# Antibody Fv replacements against a Lactobacillus LanC family lanthionine synthetase

Target: MFALLLCSIIQAKPQHKEDIKALIHAVNISYQYSSPTEGIFYKTTLLSNRLSPYLSDGTAGMLMILLKFKKKFQDSTYDNEIYKLSDTLGKHYMPQNASLMHGLSGILLGLMNYTKVFHNNGFTDFIKENIQTLPYYAFHFNNQSIIVNPSFQTLDINFENGNKGIIYVIDLAKKMKIIS

Starting Fv, numbered sequentially along each chain: VH: QVQLVQSGAEVKKPGASVKVSCKASGYDFDDYAIHWVRQAPGQGLEWMGTIYPFRGDTNYAQKFQGRVSMTRDTSTSTVYMELSSLRYEDTAVYYCARDKDDDLFFYPFFPATSIEYWGQGTLVTVSS VL: QSVLTQPASVSGSPGQSITISCTGTSSDVGDLYDVSWYQQHPGKAPKLMIYEVSRRPSGVSSRFSGSKSGNTASLTISGLQAEDEADYYCFSYIGNYKYVFGGGTKLTVL

Backbone model:
């Protein structure tokens, strides 16, 4: 669902902007859960009661989609929504893993992108504090540090669910001078 | 002004290697990927691979996998393309070319899809 | 051989409009991603004419336009001029961080 919407934005012509807005609206109507106290989340599937903050299927994913929309169309329609999604991610909670697509790294990627696009340092302390927890998920094997999911059922080194995506986010935070 | 300035023409024998440099200026070197594209005499453009200077990640066309190596030096804002085990059909003009948009935040999903700035080209001739 | 198929040549007279097609040929390739178009005169580096299917960079004439339908992208040049005589290439992302150029189209202005 989110991957299809992002592809639609990438491929869209300037005159198709309103069609993309309609797709975003349809996703929000069908999948979004909003609470004044908890923030904005998305159902993992149309029929699921599980809510996601993650890059693959949740709050961080929609944040990245709306940031891409803003860049692609030079359009500020979603600026208030972008802030609300960012604020939801900036609330204190403990994600279950560190991965890019289903964990903390993707949440931090979204907030760093918000920080760069809006030149707003409101989440910098949150990003700094939480990035320092990413090595906590590390596991040493044969003199290599391999970051695993919190359940420790599998060792993942790929970009989406393992070390490469997590290290990418750490290095991006260094480039942005959020950490040293 | 964005500029990509390539090293000069090379003449190599079959079986040798060649390393072409491309010095970038006028923008934040880490923010944009660099493609390497070649064109044999009378032929079309052929994408060889891409380097992402931020972390040095590379992706190569399958045809060149095992023969091509792309590297960068961030201190000099320079990328390099090395092609080994040269054959006569590797005679071509080799271009470095920068992506139109930065892709640091979207690299995990979709890299940028267009090229905006081109180097002047480097003729590599493979002859005995 | 390219995954993207272009006609080898097209021709038109000054003032006419022409269209160059770029079609993905693999059954495993879905709809094309964003397509860009490049003009190349002999002995020169390519020049970006169209990006993101239909957008023009600053300095490119409005006579150049782009479109896409399904697996086919098109470059249209209206009001042909002698300087439009060149080779034209489409370029697309094809997944797994890989890219491809079309085979190229030689435009002759009669």
């Amino acid at each position: 669902m989110f991957a299809l919407l992002l592809c639609s934005i990438i491929q869209a012509k300037p005159q198709h902007k309103e069609d993309i807005k309609a797709l975003i609206h349809a996703v929000n109507i069908s999948y979004q859960y909003s609470s004044p106290t908890e923030g904005i989340f998305y159902k993992t599937t149309l029929l699921s009661n599980r809510l996601s903050p993650y890059l693959s299927d949740g709050t961080a994913g929609m944040l990245m989609i709306l940031l891409k929309f803003k860049k692609k169309f030079q359009d500020s329609t979603y600026d208030n929504e972008i802030y609300k999604l960012s604020d939801t991610l900036g609330k204190h909670y403990m994600p279950q893993n560190a991965s890019l697509m289903h964990g903390l790294s993707g949440i931090l990627l979204g907030l760093m992108n918000y920080t760069k696009v809006f030149h707003n340092n409101g989440f910098t302390d949150f990003i700094k504090e939480n990035i320092q927890t990413l090595p906590y998920y590390a596991f040493h094997f044969n003199n290599q540090s391999i970051i695993v999911n919190p359940s420790f059922q599998t060792l993942d080194i790929n970009f989406e669910n393992g070390n490469k995506g997590i290290i990418y986010v750490i290095d991006l935070a260094k480039k942005m001078k959020i950490i040293s | 002004q964005v500029q990509l300035v390539q090293s000069g023409a090379e003449v190599k024998k079959p079986g040798a290697s060649v390393k072409v440099s491309c010095k970038a200026s006028g923008y934040d070197f880490d923010d944009y990927a660099i493609h390497w594209v070649r064109q044999a005499p009378g032929q079309g453009l052929e994408w060889m691979g891409t380097i992402y200077p931020f972390r040095g990640d590379t992706n190569y066309a399958q045809k060149f996998q095992g023969r091509v190596s792309m590297t960068r030096d961030t201190s000099t804002s320079t990328v390099y393309m090395e092609l080994s085990s040269l054959r006569y059909e590797d005679t071509a003009v080799y271009y470095c070319a920068r992506d139109k948009d930065d892709d640091l935040f979207f690299y995990p999903f979709f890299p940028a899809t267009s090229i905006e700035y081109w180097g002047q080209g480097t003729l590599v001739t493979v002859s005995s | 051989q390219s995954v993207l198929t272009q006609p080898a040549s097209v021709s038109g007279s000054p003032g006419q409009s022409i269209t160059i097609s770029c079609t993905g040929t693999s059954s495993d390739v879905g709809d094309l991603y964003d397509v860009s178009w490049y003009q190349q005169h002999p002995g020169k580096a390519p020049k970006l004419m169209i990006y993101e299917v239909s957008r023009r960079p600053s300095g490119v004439s409005s006579r150049f336009s782009g479109s896409k339908s399904g697996n086919t992208a098109s470059l249209t040049i209206s009001g042909l001029q002698a300087e439009d005589e060149a080779d034209y290439y489409c370029f697309s992302y094809i997944g797994n961080y890989k890219y491809v150029f079309g085979g190229g189209t030689k435009l002759t202005v009669l």

All structures and binding outcomes here are predicted, and none is measured.

## Heavy F105T

What does a small polar residue do at this CDR-H3 position?

Result: The replacement is predicted to be beneficial, and the mutant becomes the incumbent. F105 lay against target L109, M112, N113, K116, L172 and M176, whereas threonine reaches only N113 and L172. Heavy F106 leaves target M64 for K71 and N113, and light Y33 meets target I10. These adjustments may outweigh the lost surface.

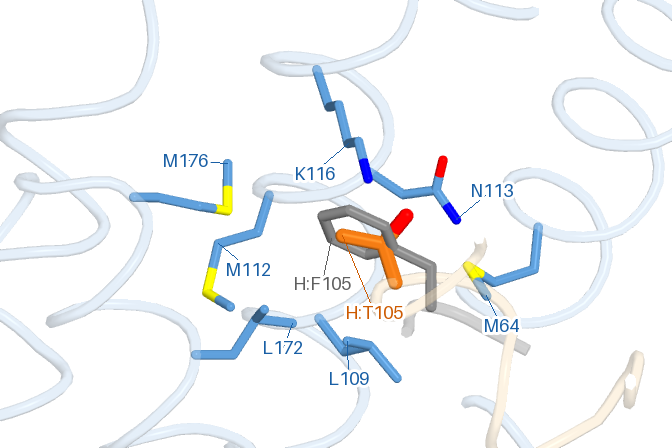
Heavy F105T near target L109, N113 and L172, with the old side chain gray, the new orange and the target blue. Only one of the repeated predictions is pictured each time, with dashes for its possible hydrogen bonds; only those that persist from model to model count as bonds in the text.

## Heavy F110V

How does valine compare with a ring farther along CDR-H3?

Result: Predicted affinity decreases sharply. Valine keeps target I10 and K68 but loses L6 and I9, while light Y33 and D34 both lose target I10. In this pose, the ring probably holds a hydrophobic cluster together.

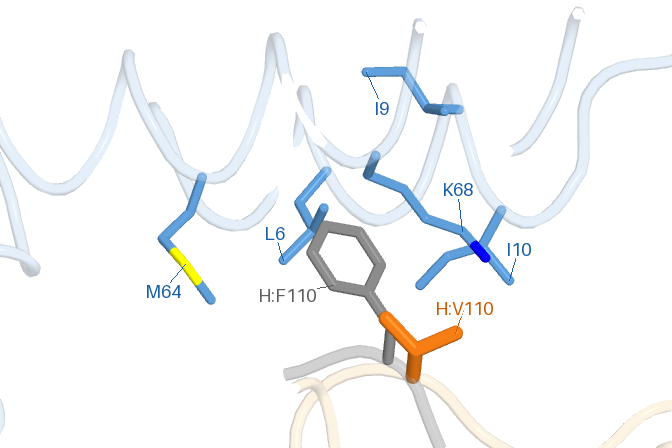
Heavy F110V with target L6, I9, I10 and K68.

## Heavy T105L and light I94H

What follows from leucine in CDR-H3 and histidine in CDR-L3?

Result: The pair is predicted to be very harmful. Heavy T105 touched target N113 and L172, and light I94 had no regular partner. The mutant cannot be placed reliably, so contacts do not reveal the cause.

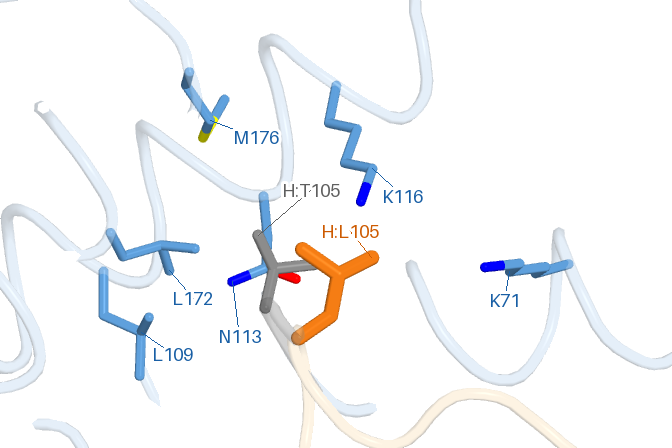
Heavy T105L with target L109, N113 and L172.

## Heavy T105H, light Y33N and light E52Q

How do polar replacements in CDR-H3, CDR-L1 and CDR-L2 fare?

Result: By the model, this mutant is far less likely to bind, and its placement is uncertain. It removes the light Y33 ring from target I10 and the charge that paired light E52 with target K72. Either loss could matter, as could the bulkier heavy H105.

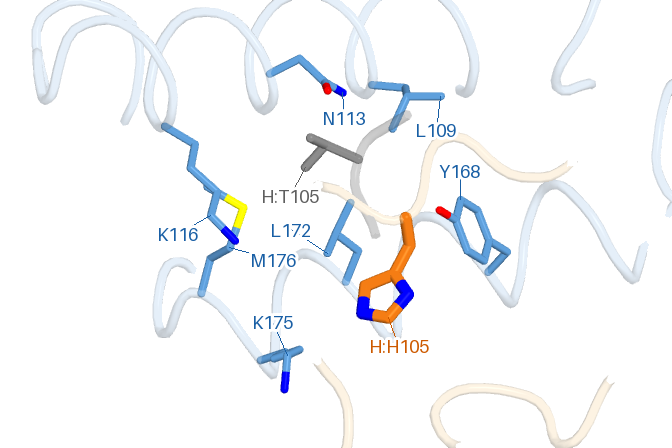
Heavy T105H with target N113, K116 and L172.

## Heavy D103S and F106L

What happens with two smaller CDR-H3 side chains?

Result: Predicted affinity decreases steeply, with no dependable pose. D103 formed salt bridges with target K68 and K71, which serine cannot do. F106 touched both lysines plus target L67, N113 and V117, a spread that leucine may cover poorly.

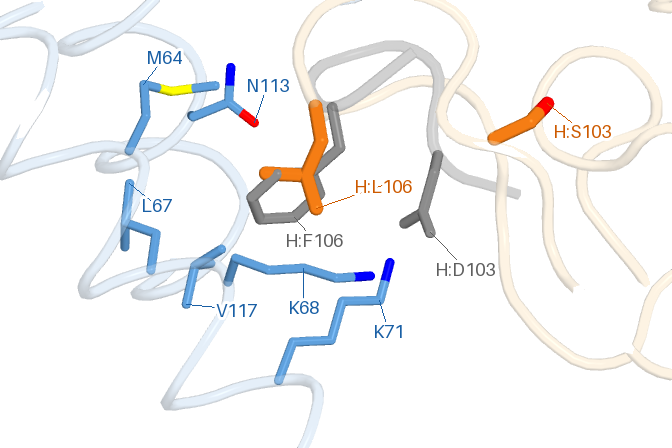
Heavy D103S and F106L with target L67, K68, K71 and N113.

## Heavy D28E and light V29I

Does one extra carbon in each CDR1 matter?

Result: The pair is predicted to be neutral, and the incumbent stays. Heavy E28 loses the aspartate's salt bridge to target K175, perhaps tolerably because other acids lie nearby. Light position 29 has no consistent contact either way, and light D34 loses target I10.

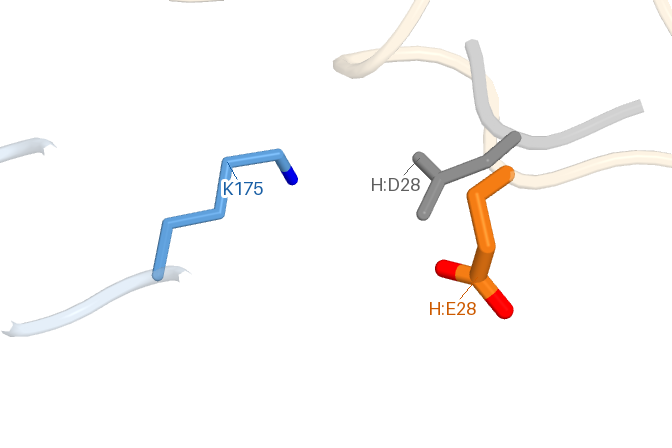
Heavy D28E with target K175.

## Heavy T105F and Y107Q

What if CDR-H3 regains one ring and gives up another?

Result: Predicted affinity increases, giving a new incumbent. In a shifted pose, F105 recovers its original contacts, while Q107 only grazes target Y168, where tyrosine rested. Heavy F109 gains target L109, and heavy F106 trades target L67, K71 and N113 for L6 and M64.

This mutant differs from the start only by Y107Q, so the successive gains support that replacement. It may let the neighboring rings settle better.

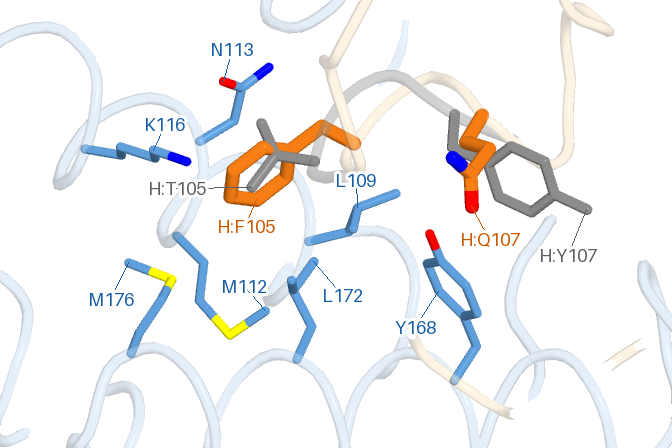
Heavy T105F and Y107Q with target L109, M112, Y168 and L172.

## Heavy D103L and light S54T

How do leucine in CDR-H3 and threonine in CDR-L2 perform?

Result: Together they are predicted to be strongly deleterious, and no trustworthy pose emerges. Heavy D103 paired with target K71, and light S54 touched target K13. Both mutants lacking D103 fare badly, suggesting its charge matters, though neither isolates it.

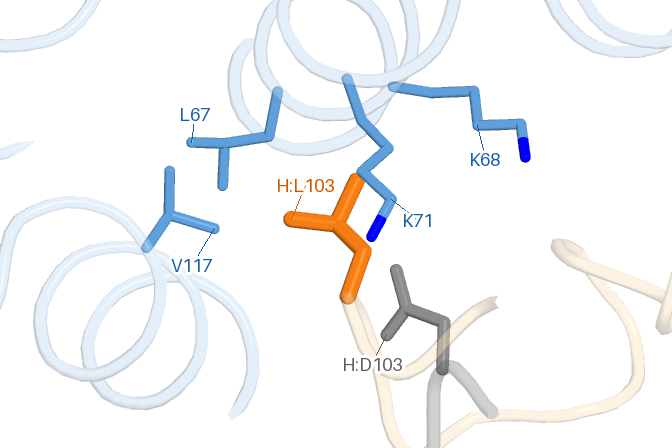
Heavy D103L with target K68 and K71.

## Heavy F54Y, heavy L104F and light S54D

What comes of larger side chains in CDR-H2 and CDR-H3, plus a CDR-L2 acid?

Result: Binding is much less likely, by the model, and the pose is unresolved. Heavy F54 and L104 both lay against target L172 and K175, so added bulk may crowd that surface. Light S54D, beside target K13, could also contribute.

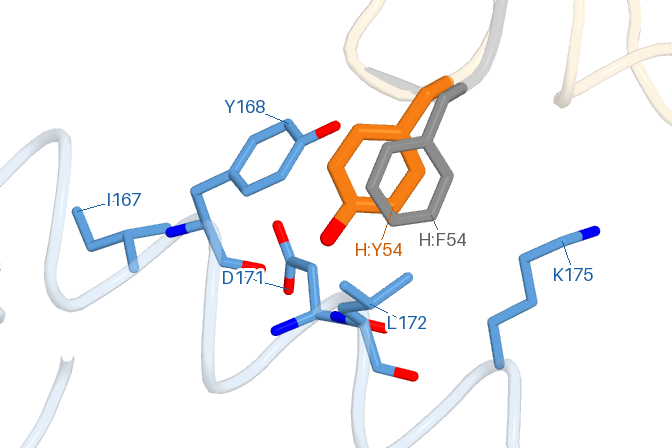
Heavy F54Y, laid onto the earlier design's pose, with target Y168, D171, L172 and K175.

## Heavy D31V, light Y33F and light S54K

What do less polar CDR1 residues and a CDR-L2 lysine bring?

Result: The combination is predicted to be helpful and becomes the incumbent. The pose shifts, and heavy V31 merely brushes target K175, formerly its salt-bridge partner. Light positions 33 and 54 lose target Q11 and K13, respectively. These losses do not explain the gain.

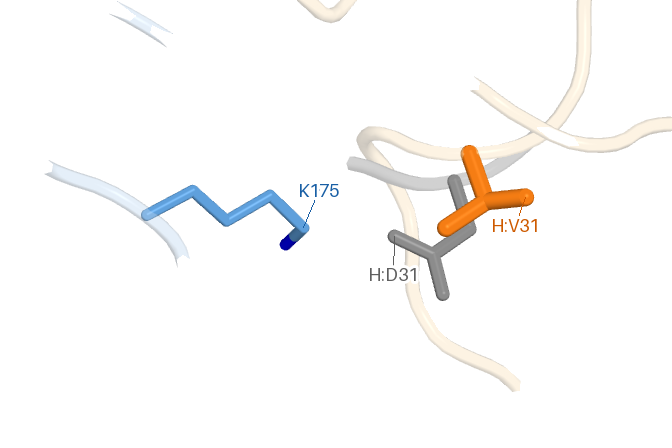
Heavy D31V with target K175.

## Heavy F110V, light F33Y and light K54S

How does valine in CDR-H3 fare with two light-chain reversions?

Result: The set is predicted to be harmless, leaving the incumbent in place. Heavy V110 keeps the ring's current partners, target C7, S8 and Q11, perhaps explaining why valine is tolerated here. Light Y33 skims target A12, and light S54 has no stable contact. As the pose shifts, heavy R55 exchanges its salt bridge to target D171 for contact with F159, and heavy F105 gains a backbone hydrogen bond to target Y168.

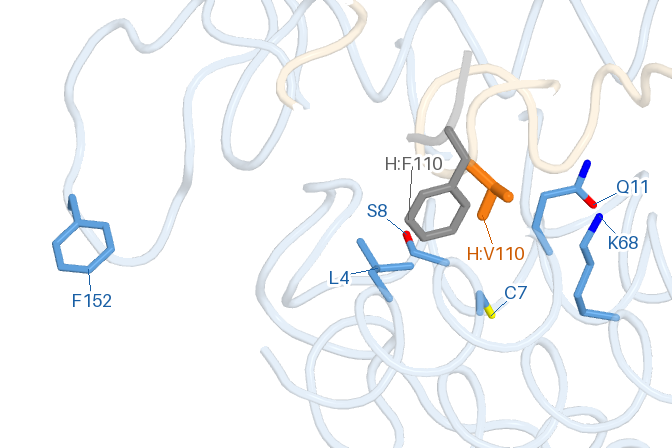
Heavy F110V with target C7, S8 and Q11.

## Heavy F110V, light K54S and light Y99L

What if heavy V110 and light S54 accompany a CDR-L3 leucine?

Result: Predicted affinity decreases. The pose moves, and heavy V110 keeps target C7 and Q11 but loses S8, although heavy D102 gains a salt bridge to target K71. Neither light position engages the target consistently, so any effect of Y99L is probably indirect.

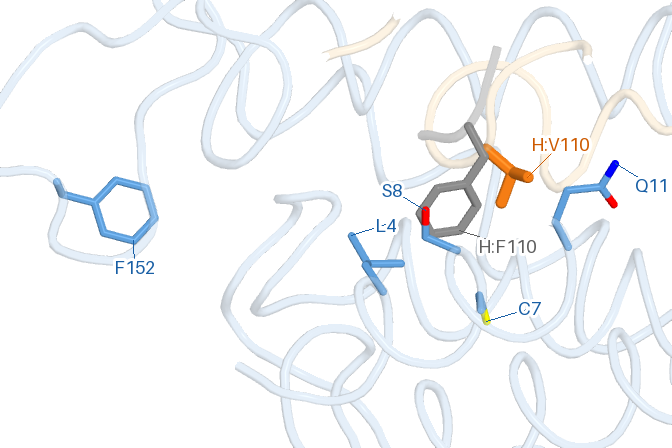
Heavy F110V with target C7, S8 and Q11.

## Heavy D28T, heavy R55K and light D34N

What follows from neutralizing two CDR1 acids and swapping a CDR-H2 base?

Result: The set is predicted to be highly deleterious. The Fv adopts a different pose, with heavy K55 pairing with target E160, whereas arginine engaged D171 and Y168. Heavy T28 meets target Y168 instead of K175, and light N34 loses a faint contact with target A12. The original charge pairs may help orient the Fv.

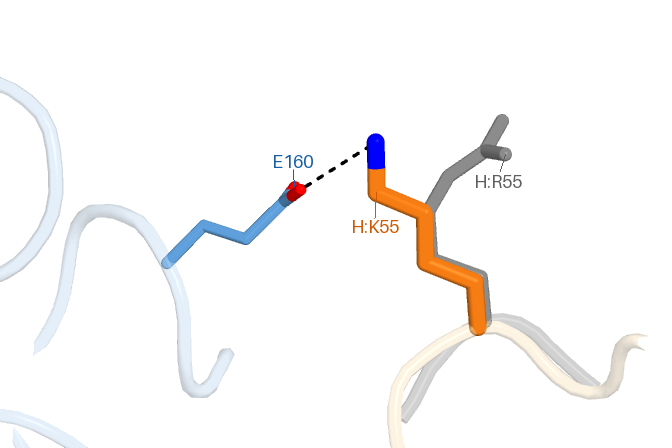
Heavy R55K with target E160, the old binder laid onto the new pose.

## Light L32Y

What does an added CDR-L1 ring do?

Result: Predicted affinity is essentially unchanged, and the incumbent remains. Leucine had no persistent contact and tyrosine just reaches target Q11, suggesting a peripheral position.

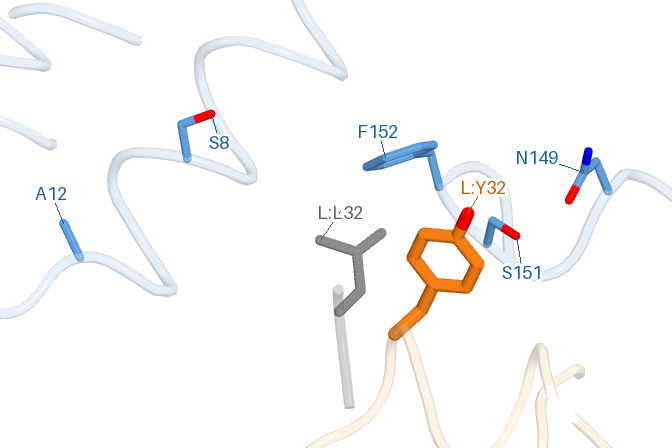
Light L32Y near target S8 and A12.

## Heavy D30N, R55F and F105L

How do uncharged CDR-H1 and CDR-H2 replacements combine with a CDR-H3 leucine?

Result: This mutant is far less likely to bind, by the model, and cannot be positioned with certainty. It removes the charges pairing D30 with target K175 and R55 with target D171. It also replaces the ring spanning target L109, M112, N113, K116 and L172. Any of these could be responsible.

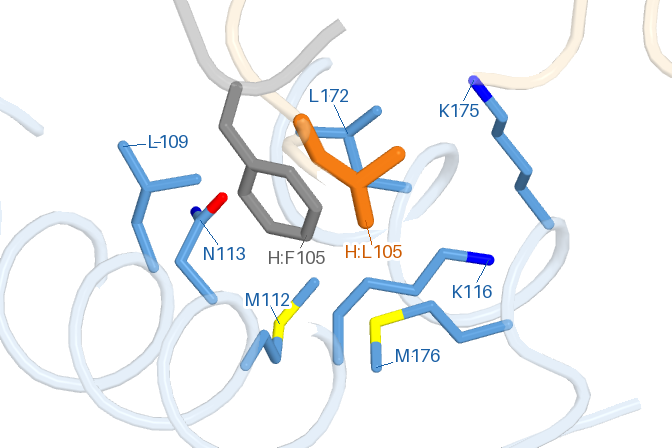
Heavy F105L with target L109, M112, N113 and L172.

## The overall best design

The last incumbent carries heavy D31V and Y107Q with light Y33F and S54K. It is predicted to bind far better than the start, with a confidently modelled interface.

Final Fv: VH: QVQLVQSGAEVKKPGASVKVSCKASGYDFDVYAIHWVRQAPGQGLEWMGTIYPFRGDTNYAQKFQGRVSMTRDTSTSTVYMELSSLRYEDTAVYYCARDKDDDLFFQPFFPATSIEYWGQGTLVTVSS VL: QSVLTQPASVSGSPGQSITISCTGTSSDVGDLFDVSWYQQHPGKAPKLMIYEVKRRPSGVSSRFSGSKSGNTASLTISGLQAEDEADYYCFSYIGNYKYVFGGGTKLTVL

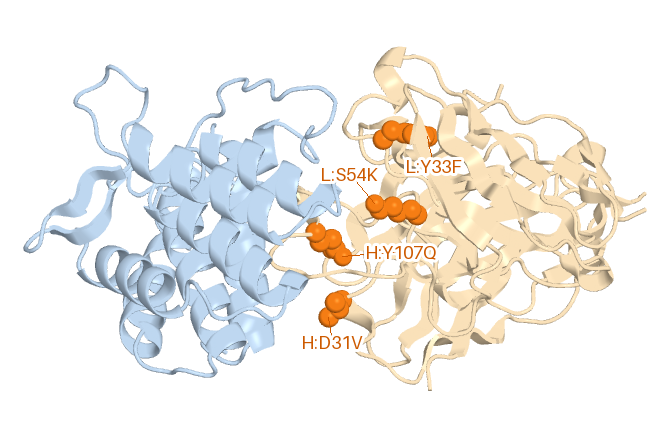
The whole final complex, with the target pale blue, the binder pale orange and side chains differing from the start as orange spheres.

## What this target wants

The predictions favor a largely hydrophobic CDR-H3 against the target's helices. Heavy F105 covers target L109, M112 and L172, though threonine was favored alongside heavy Y107. Heavy F106 meets target M64 and K68, heavy P108 and F109 share target F159, and heavy F110 lies along target C7, S8 and Q11. Heavy F54 and L104 cover target L172, with the L104 backbone hydrogen-bonding to target Y168. Glutamine is preferred to tyrosine at heavy 107.

Complementary charges complete the modelled interface: heavy D103 with target K71, heavy R55 with target D171, and heavy D28 and D30 with target K175. Not every salt bridge appears necessary, since heavy D31 can go. The light chain contributes little directly, mainly Y97 against target Q153 and T154.

The predictions discourage shrinking heavy F110, which is tolerated in only one setting. They also caution against removing heavy D103, replacing heavy R55, or enlarging heavy F54 and L104, although those replacements were tested only in combinations.